# Nanobody design against a WXG100 family type VII secretion target

Target sequence: MAFNLGRVTDCENRLQRDFVEFARLWSDVRETWQDERRAKFEQENLTSLGPSLNRFSAALRDFSDAVRKAERALDDEMTGNKSD

Starting nanobody (VHH, 125 residues): QVQLVESGGGVVQTGDSLMLSCTVSGHTSSIDAIGWFRQTPRKQREFVAAIIVPIGFLIYGNSVKGRFTVSRDNAKNMVYLRMNSLKPEDTAVYFCAVDVGGNFEAFFGGEADYWGQGTQVTVSS

Predicted structure:
Amino acid sequence: MAFNLGRVTDCENRLQRDFVEFARLWSDVRETWQDERRAKFEQENLTSLGPSLNRFSAALRDFSDAVRKAERALDDEMTGNKSD
Amino acid sequence: QVQLVESGGGVVQTGDSLMLSCTVSGHTSSIDAIGWFRQTPRKQREFVAAIIVPIGFLIYGNSVKGRFTVSRDNAKNMVYLRMNSLKPEDTAVYFCAVDVGGNFEAFFGGEADYWGQGTQVTVSS
């Protein structure tokens, strides 16, 4: 039996796609809003967004690795415990 | 106009680490993405890593995830690629690249607005 990591991957891909789209929309805002207030808004509200997403993606990778290790351990137990 | 100059390439052994630098100058306020690509003589240019500048989001090519880290230092106008656990397959000319148009999918596909001259990385067995 196996956990369906494909659904986790799908969710991660959708999240990445949405934040890239947000970045594109924000790029349009930056074209017309170019003063110190825009820079302060970014500093206070947006500069942590990317790092948070990067940490989340790393955590999902770690989760997927842990699931694969657990599945290998179960497979080994079920097959390696067969005796004469 | 944006000017890009890579440095830090060299010859290293399998398993080594190396850090590449890209000096960014010119009209940098319009940059929407900045990142790294690599090219071997036999293959198409491959996306390695990038920073989506408006939100600071980092995107990596599948072959380098977990091994490479992209970062930048705005005060010095520098972008870095830290490469760990290097393999012979990582041997390539590495290019710094910039997108100013916000077309991130085209950028990931290798359609950048500005390119550096490249720096060679060679990983020996």

The target is a WXG100 family type VII secretion target from Planctomycetota, and the sequence may cover just one domain. Residues are numbered sequentially along each chain, without an antibody numbering scheme.

The site is helical. In the starting design, binder CDR2 lies across two stretches of the target: Pro54 meets target Trp26 and Arg30, Ile55 meets target Phe19, Phe22, Leu49 and Gly50, and Phe57, Leu58 and Ile59 cover target Gln16, Leu53 and Asn54. Asp32 of CDR1 hydrogen-bonds to target Ser27, and Phe104 of CDR3 rests against target Val20, Ala23 and Arg24.

All structures and outcomes here are computed, and none has been checked by experiment. Every edit is to the binder, and each variant is built from and compared with the best design so far.

Variant 1. Leu58Ala is predicted to be neutral. In CDR2, Leu58 leans against target Asn54 and hydrogen-bonds to it through the backbone, whereas alanine only grazes it. These contacts seem to contribute little in the starting design, which remains the best design so far.

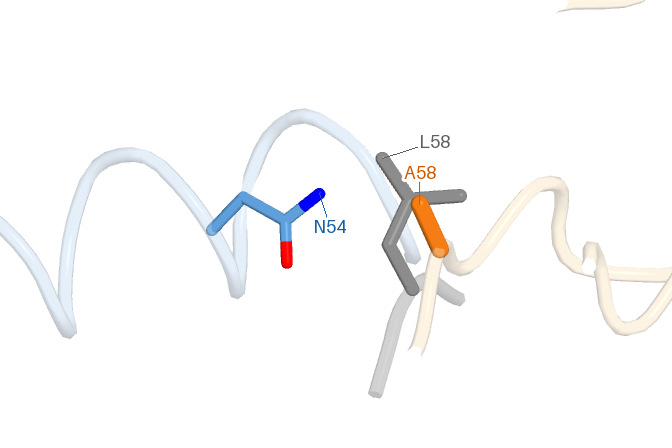
Leu58Ala beside target Asn54, with the old side chain in gray, the new one in orange and the target's residues in blue. Throughout, dashed lines are the polar contacts of just the one model drawn; the text counts only contacts that most of the models share.

Variant 2. Phe57Tyr is predicted to strengthen binding. Tyrosine keeps this CDR2 ring against target Gln16 and Leu53, adds a hydrogen bond to Gln16, and also reaches target Gly50 and Asn54. A ring with a polar tip probably suits a patch where a leucine lies among amide side chains. The edit is carried forward.

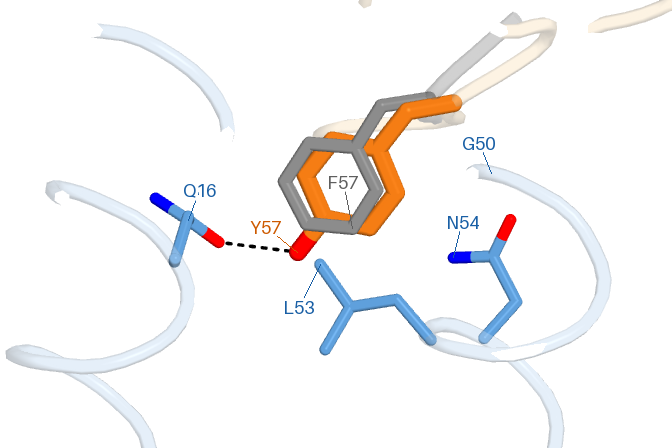
Phe57Tyr with target Gln16, Gly50, Leu53 and Asn54.

Variant 3. With Phe104Trp, the nanobody is predicted to bind far worse. Phe104 in CDR3 covers target Val20, Ala23 and Arg24, but the tryptophan variant cannot be placed reliably on the target. The larger ring may not fit, though there are no dependable new contacts to show why. Phe104 stays.

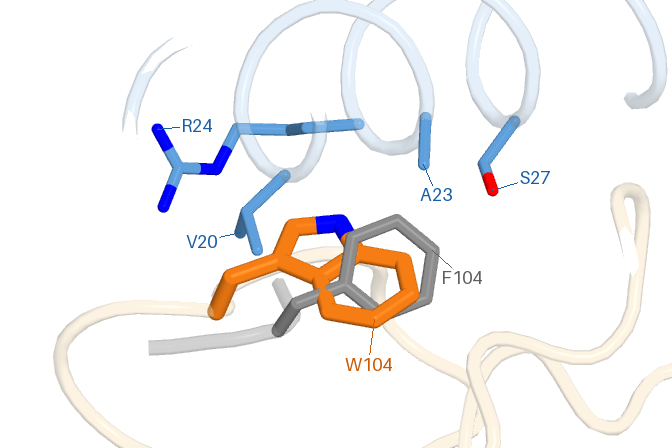
Phe104Trp with target Val20, Ala23, Arg24 and Ser27.

Variant 4. Gly102Phe is predicted to be strongly deleterious. This CDR3 glycine only brushes target Arg24 and Ser27, and with phenylalanine the modelled binding arrangement becomes uncertain. Glycine takes little room and allows unusual backbone angles, either of which the loop may need. The edit is dropped.

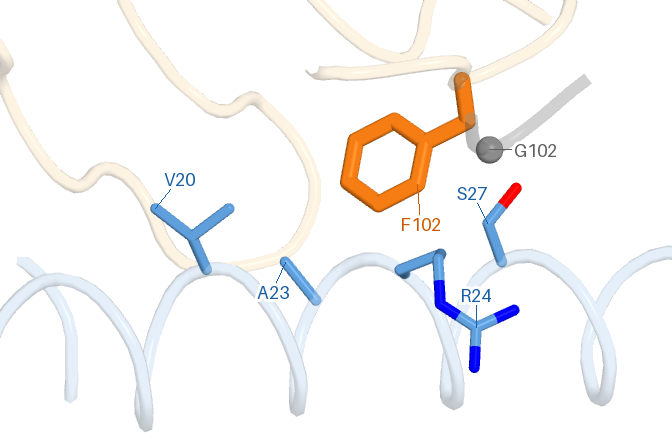
Gly102Phe near target Val20, Ala23, Arg24 and Ser27.

Variant 5. Pro54Phe and Gly56Asn, both in CDR2, are together predicted to improve binding. Phe54 retains proline's contacts with target Trp26 and Arg30 and extends over target Ala23 and Ser27. Asn56 settles against target Thr47 and Pro51, which glycine scarcely reaches. The wider coverage apparently outweighs a lost hydrogen bond from the backbone of binder Ile31 to target Arg30. Neither edit can be credited alone, and both are carried forward.

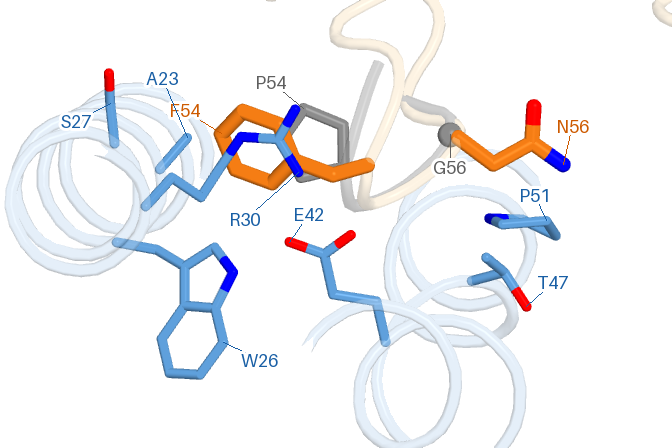
Pro54Phe and Gly56Asn with target Ala23, Trp26, Ser27, Arg30, Thr47 and Pro51.

Variant 6. Gly102Phe, now made alongside the revised CDR2, is predicted to weaken binding greatly. This time the ring has a defined place against target Arg24 and Ser27, where glycine makes only faint contact. The added contact does not explain the loss, and crowding or loop strain is a plausible cause. Gly102 is retained.

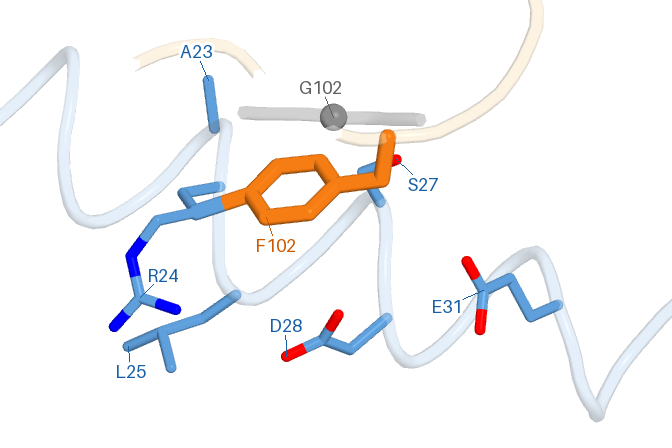
Gly102Phe with target Ala23, Arg24, Leu25, Ser27, Asp28 and Glu31.

Variant 7. Phe104Trp, repeated on the best design so far, is predicted to impair binding severely. Tryptophan stays against target Ala23 and Arg24 and hydrogen-bonds to target Ser27, but leaves target Val20. Binder Ile59 picks up that valine, while target Asn54 loses contact with binder Tyr57 and gains a bond to the backbone of binder Asn56. The bigger ring seems to shift the interface at a cost the new bonds do not repay, and Phe104 stays.

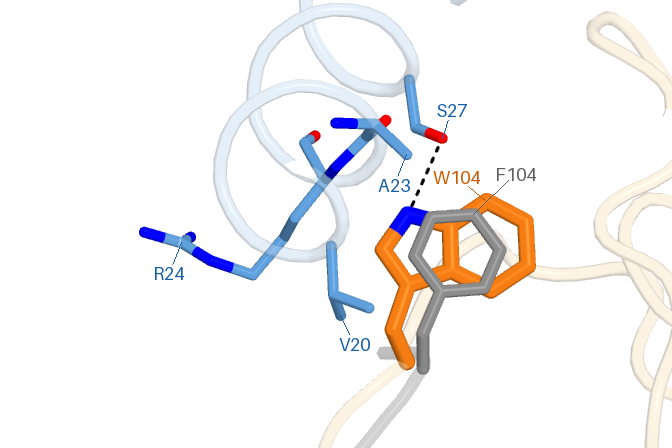
Phe104Trp beside target Val20, Ala23, Arg24 and Ser27.

Variant 8. Ile52Val is predicted to be deleterious. Ile52 of CDR2 sits against target Ala23, and valine, one carbon smaller, hardly reaches it. Because alanine offers only a methyl group, the binder probably has to supply the length that closes the gap. Ile52 is kept.

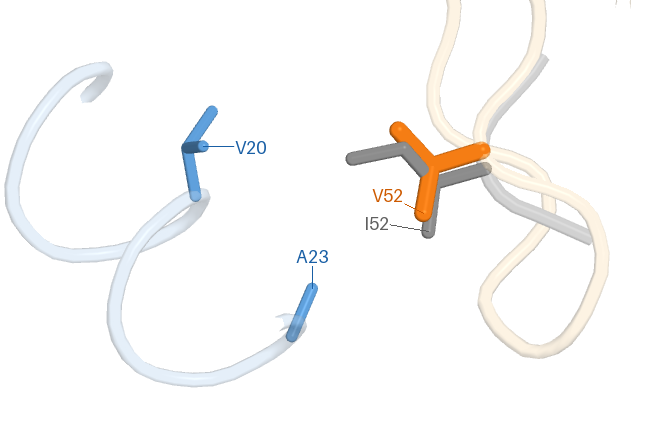
Ile52Val with target Val20 and Ala23.

Variant 9. The Ile55Val variant is predicted to bind better. In the best design so far, Ile55 no longer has its starting nonpolar contacts and makes just a backbone-to-backbone hydrogen bond with target Gly50. Valine preserves that bond and regains contact with target Phe19, suggesting that the smaller branched side chain seats more easily in the revised CDR2. The edit is carried forward.

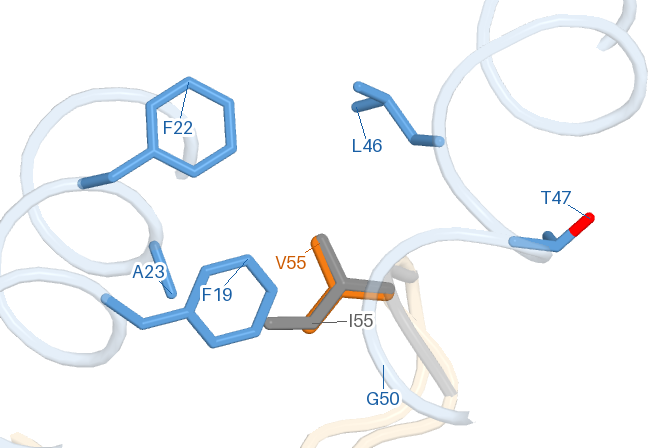
Ile55Val with target Phe19, Phe22, Ala23, Leu46, Thr47 and Gly50.

Variant 10. Ile59Asn is predicted to leave binding essentially unchanged. Ile59 in CDR2 now only skims target Gln16 and Val20, while asparagine hydrogen-bonds to Gln16. Such a bond may do little more than replace those both amides would make with water. The edit is not adopted.

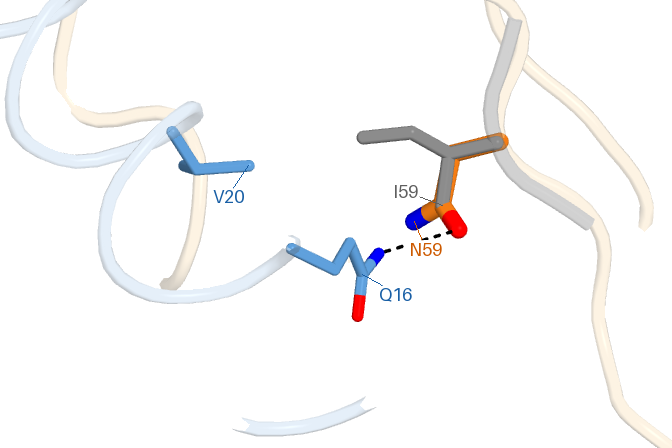
Ile59Asn with target Gln16 and Val20.

Variant 11. Ile52Ala in CDR2 and Phe108Leu in CDR3 are together predicted to weaken binding sharply. Position 52 trades target Ala23 for target Phe19, and Leu108 nearly loses the contact that Phe108 makes with target Val20. Binder Phe54 also parts from target Ser27, binder Asn56 leaves target Thr47, and binder Tyr57 loses its bond to target Gln16. Shrinking both side chains appears to unsettle CDR2, though their shares cannot be separated. Both edits are dropped.

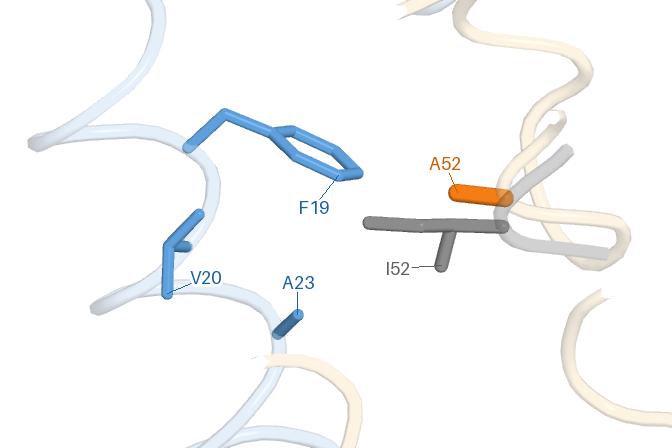
Ile52Ala with target Phe19, Val20 and Ala23.

Variant 12. Tyr57Arg is predicted to impair binding. Like tyrosine, arginine lies against target Phe19, Gly50 and Leu53. It gives up target Gln16 and instead hydrogen-bonds to target Asn54, Ser57 and the Leu53 backbone. Binder Asp32 and Asn56 gain hydrogen bonds too, although Asn56 no longer nestles against target Thr47. The extra polar contacts apparently cannot replace a rigid ring linked to Gln16, and Tyr57 stays.

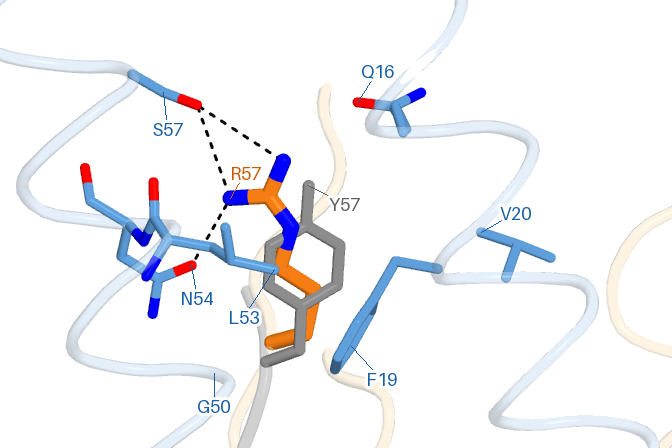
Tyr57Arg with target Gln16, Phe19, Gly50, Leu53, Asn54 and Ser57.

Variant 13. With Asp32Lys and Asn56Gly, the nanobody is predicted to bind worse. In CDR1, the salt bridge from Asp32 to target Arg30 gives way to one from Lys32 to target Glu31, plus a hydrogen bond to target Ser27. Gly56 bonds to target Asn54 through its backbone but uncovers target Thr47 and Pro51. Binder Tyr57 loses its bond to target Gln16 and its contact with Asn54. Either edit could be responsible, and neither is kept.

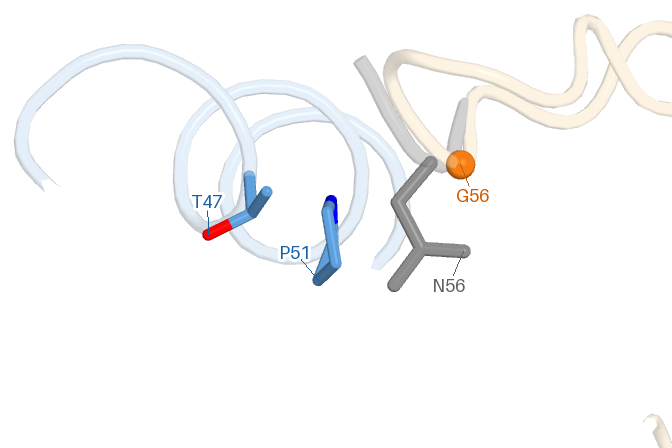
Asn56Gly with target Thr47 and Pro51.

Variant 14. The pair Ser29Asp and Phe54Asn is predicted to be deleterious. Ser29 in CDR1 only brushes target Arg30, and aspartate finds no stable partner. Asn54 keeps target Trp26 and bonds to the backbone of target Ala23, but lacks the ring's spread over Ala23, Ser27 and Arg30. Binder Ile52 also leaves Ala23, while binder Ile59 gains target Gln16. Lost ring coverage is a plausible cause, but neither edit is tested alone. Both are dropped.

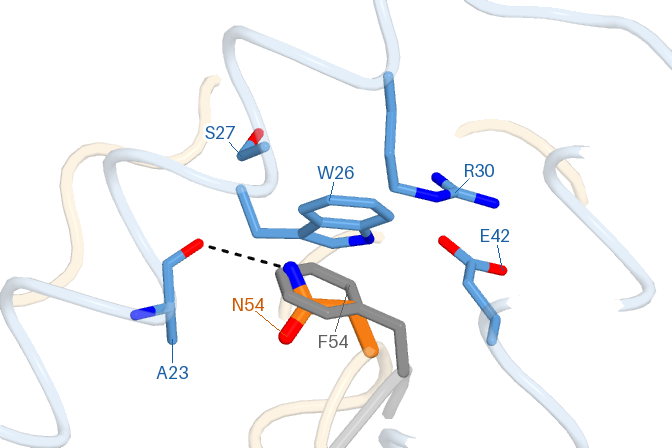
Phe54Asn with target Ala23, Trp26, Ser27, Arg30 and Glu42.

Variant 15. Combining Tyr57Val with Leu58Val is predicted to weaken binding greatly. Of tyrosine's partners on the target, Val57 retains only Gly50, and Val58 loses the backbone hydrogen bond and most of the contact with target Asn54. Binder Ile59 gains target Gln16, but binder Phe104 comes off target Val20. The valines are probably too short for this surface, although their separate effects are unknown. The best design so far is unchanged.

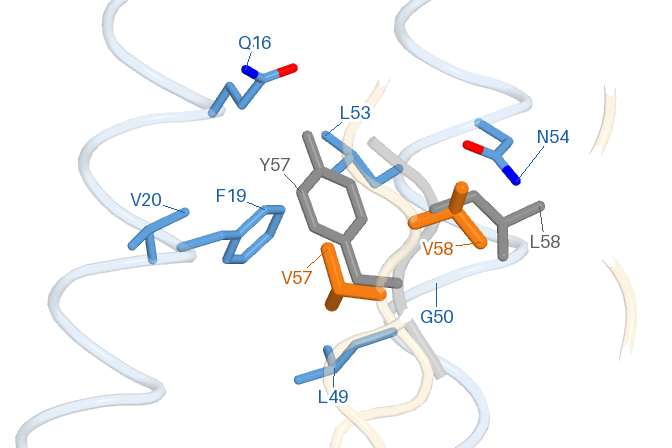
Tyr57Val and Leu58Val with target Gln16, Phe19, Gly50, Leu53 and Asn54.

Variant 16. Tyr57Leu is predicted to be strongly deleterious. Leucine still meets target Phe19, Gly50 and Leu53, but not target Gln16 or Asn54, and binder Leu58 loses its backbone bond to Asn54. Binder Asn56 swaps close contact with target Thr47 for a hydrogen bond, and binder Ile59 meets Gln16. Nonpolar contact alone seems insufficient at position 57, and arginine's milder loss may reflect its ability to reach Asn54. Tyr57 is retained.

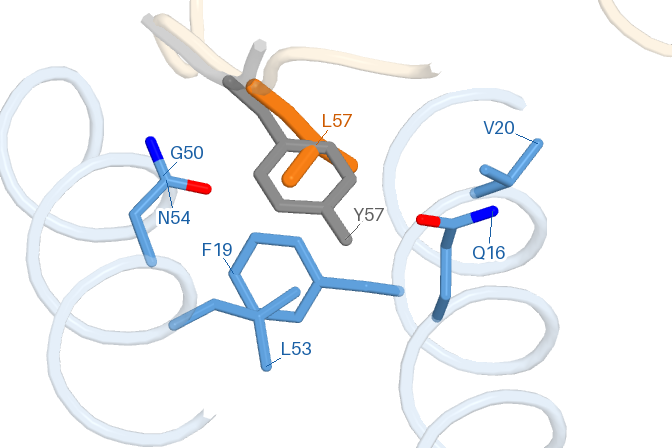
Tyr57Leu with target Gln16, Phe19, Gly50, Leu53 and Asn54.

Variant 17. The Gly102Leu variant is predicted to bind far worse. Where glycine hardly engages the target, leucine contacts target Ala23 and Ser27 and bonds to Ser27 through its backbone. Binder Asp32 also bonds to Ser27, and binder Asn56 exchanges its fit against target Thr47 for a hydrogen bond. As with phenylalanine, the contacts do not account for the loss, which suggests a need for glycine's size or flexibility. The edit is dropped.

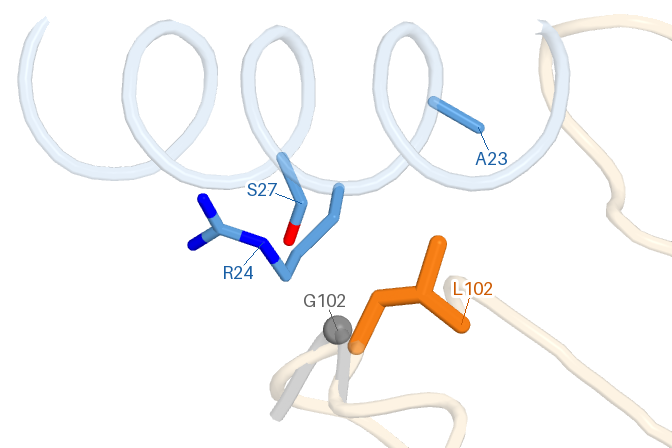
Gly102Leu with target Ala23, Arg24 and Ser27.

Variant 18. Ile52Val and Phe54Trp together are predicted to impair binding severely. Val52 again falls almost out of reach of target Ala23. Trp54 keeps target Trp26 and Arg30 but loses Ala23 and Ser27, the salt bridge from binder Asp32 to Arg30 disappears, and binder Asn56 bonds to target Thr47 instead of resting on it. Ile52Val alone costs less in variant 8, so tryptophan may add to the loss, though that comparison predates Val55. Neither edit is kept.

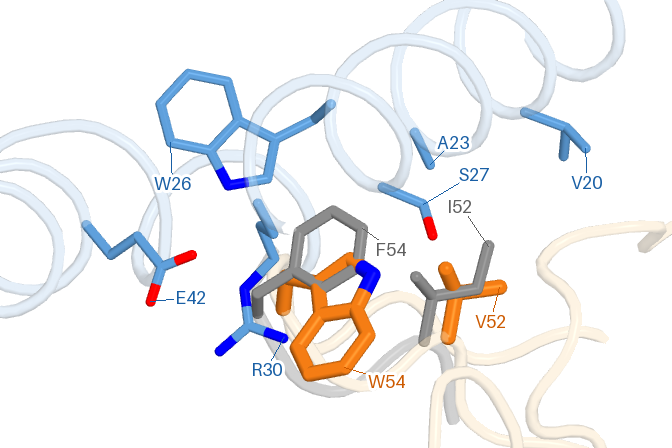
Phe54Trp and Ile52Val with target Val20, Ala23, Trp26, Ser27 and Arg30.

The best design overall is variant 9, which carries Pro54Phe, Ile55Val, Gly56Asn and Phe57Tyr. It is predicted to bind far better than the starting nanobody, and its interface is modelled with confidence.

Final sequence: QVQLVESGGGVVQTGDSLMLSCTVSGHTSSIDAIGWFRQTPRKQREFVAAIIVFVNYLIYGNSVKGRFTVSRDNAKNMVYLRMNSLKPEDTAVYFCAVDVGGNFEAFFGGEADYWGQGTQVTVSS

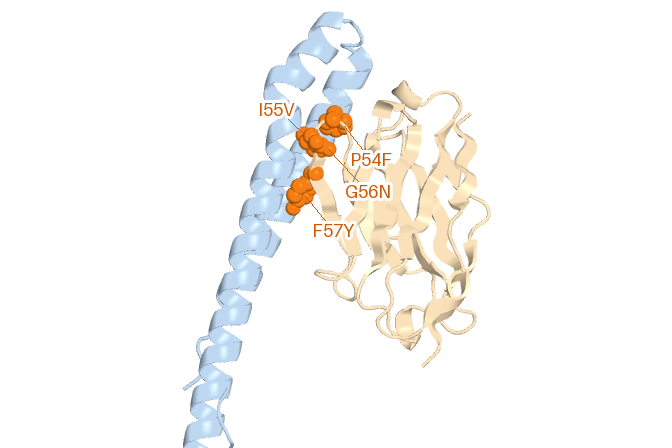
The whole final complex, with the target in pale blue, the binder in pale orange and the side chains that differ from the start as orange spheres.

The predictions favor a binder whose CDR2 carries most of the interface. Phe54 spreads over target Ala23, Trp26, Ser27 and Arg30, while Tyr57 combines a ring against target Phe19, Gly50, Leu53 and Asn54 with a hydrogen bond to target Gln16. Aliphatic size is best matched to each position, with isoleucine at 52 to reach target Ala23 and valine at 55 beside target Phe19. Asn56 against target Thr47 and Pro51, and the acidic Asp32 opposite target Arg30, belong to the favored arrangement, although they, like Phe54, are only ever edited in pairs. Framework Lys65 adds an untested contact with target Arg61.

In CDR3, the predictions favor glycine at 102 and phenylalanine at 104, with Phe108 also covering target Val20. They disfavor bulky residues at 102, tryptophan at 104, a shorter side chain at 52, and leucine or arginine at 57. Binder positions 58 and 59 each tolerate the single edit tried there. Across this site, additional hydrogen bonds seldom improve predicted binding when they come at the expense of a well-fitted side chain.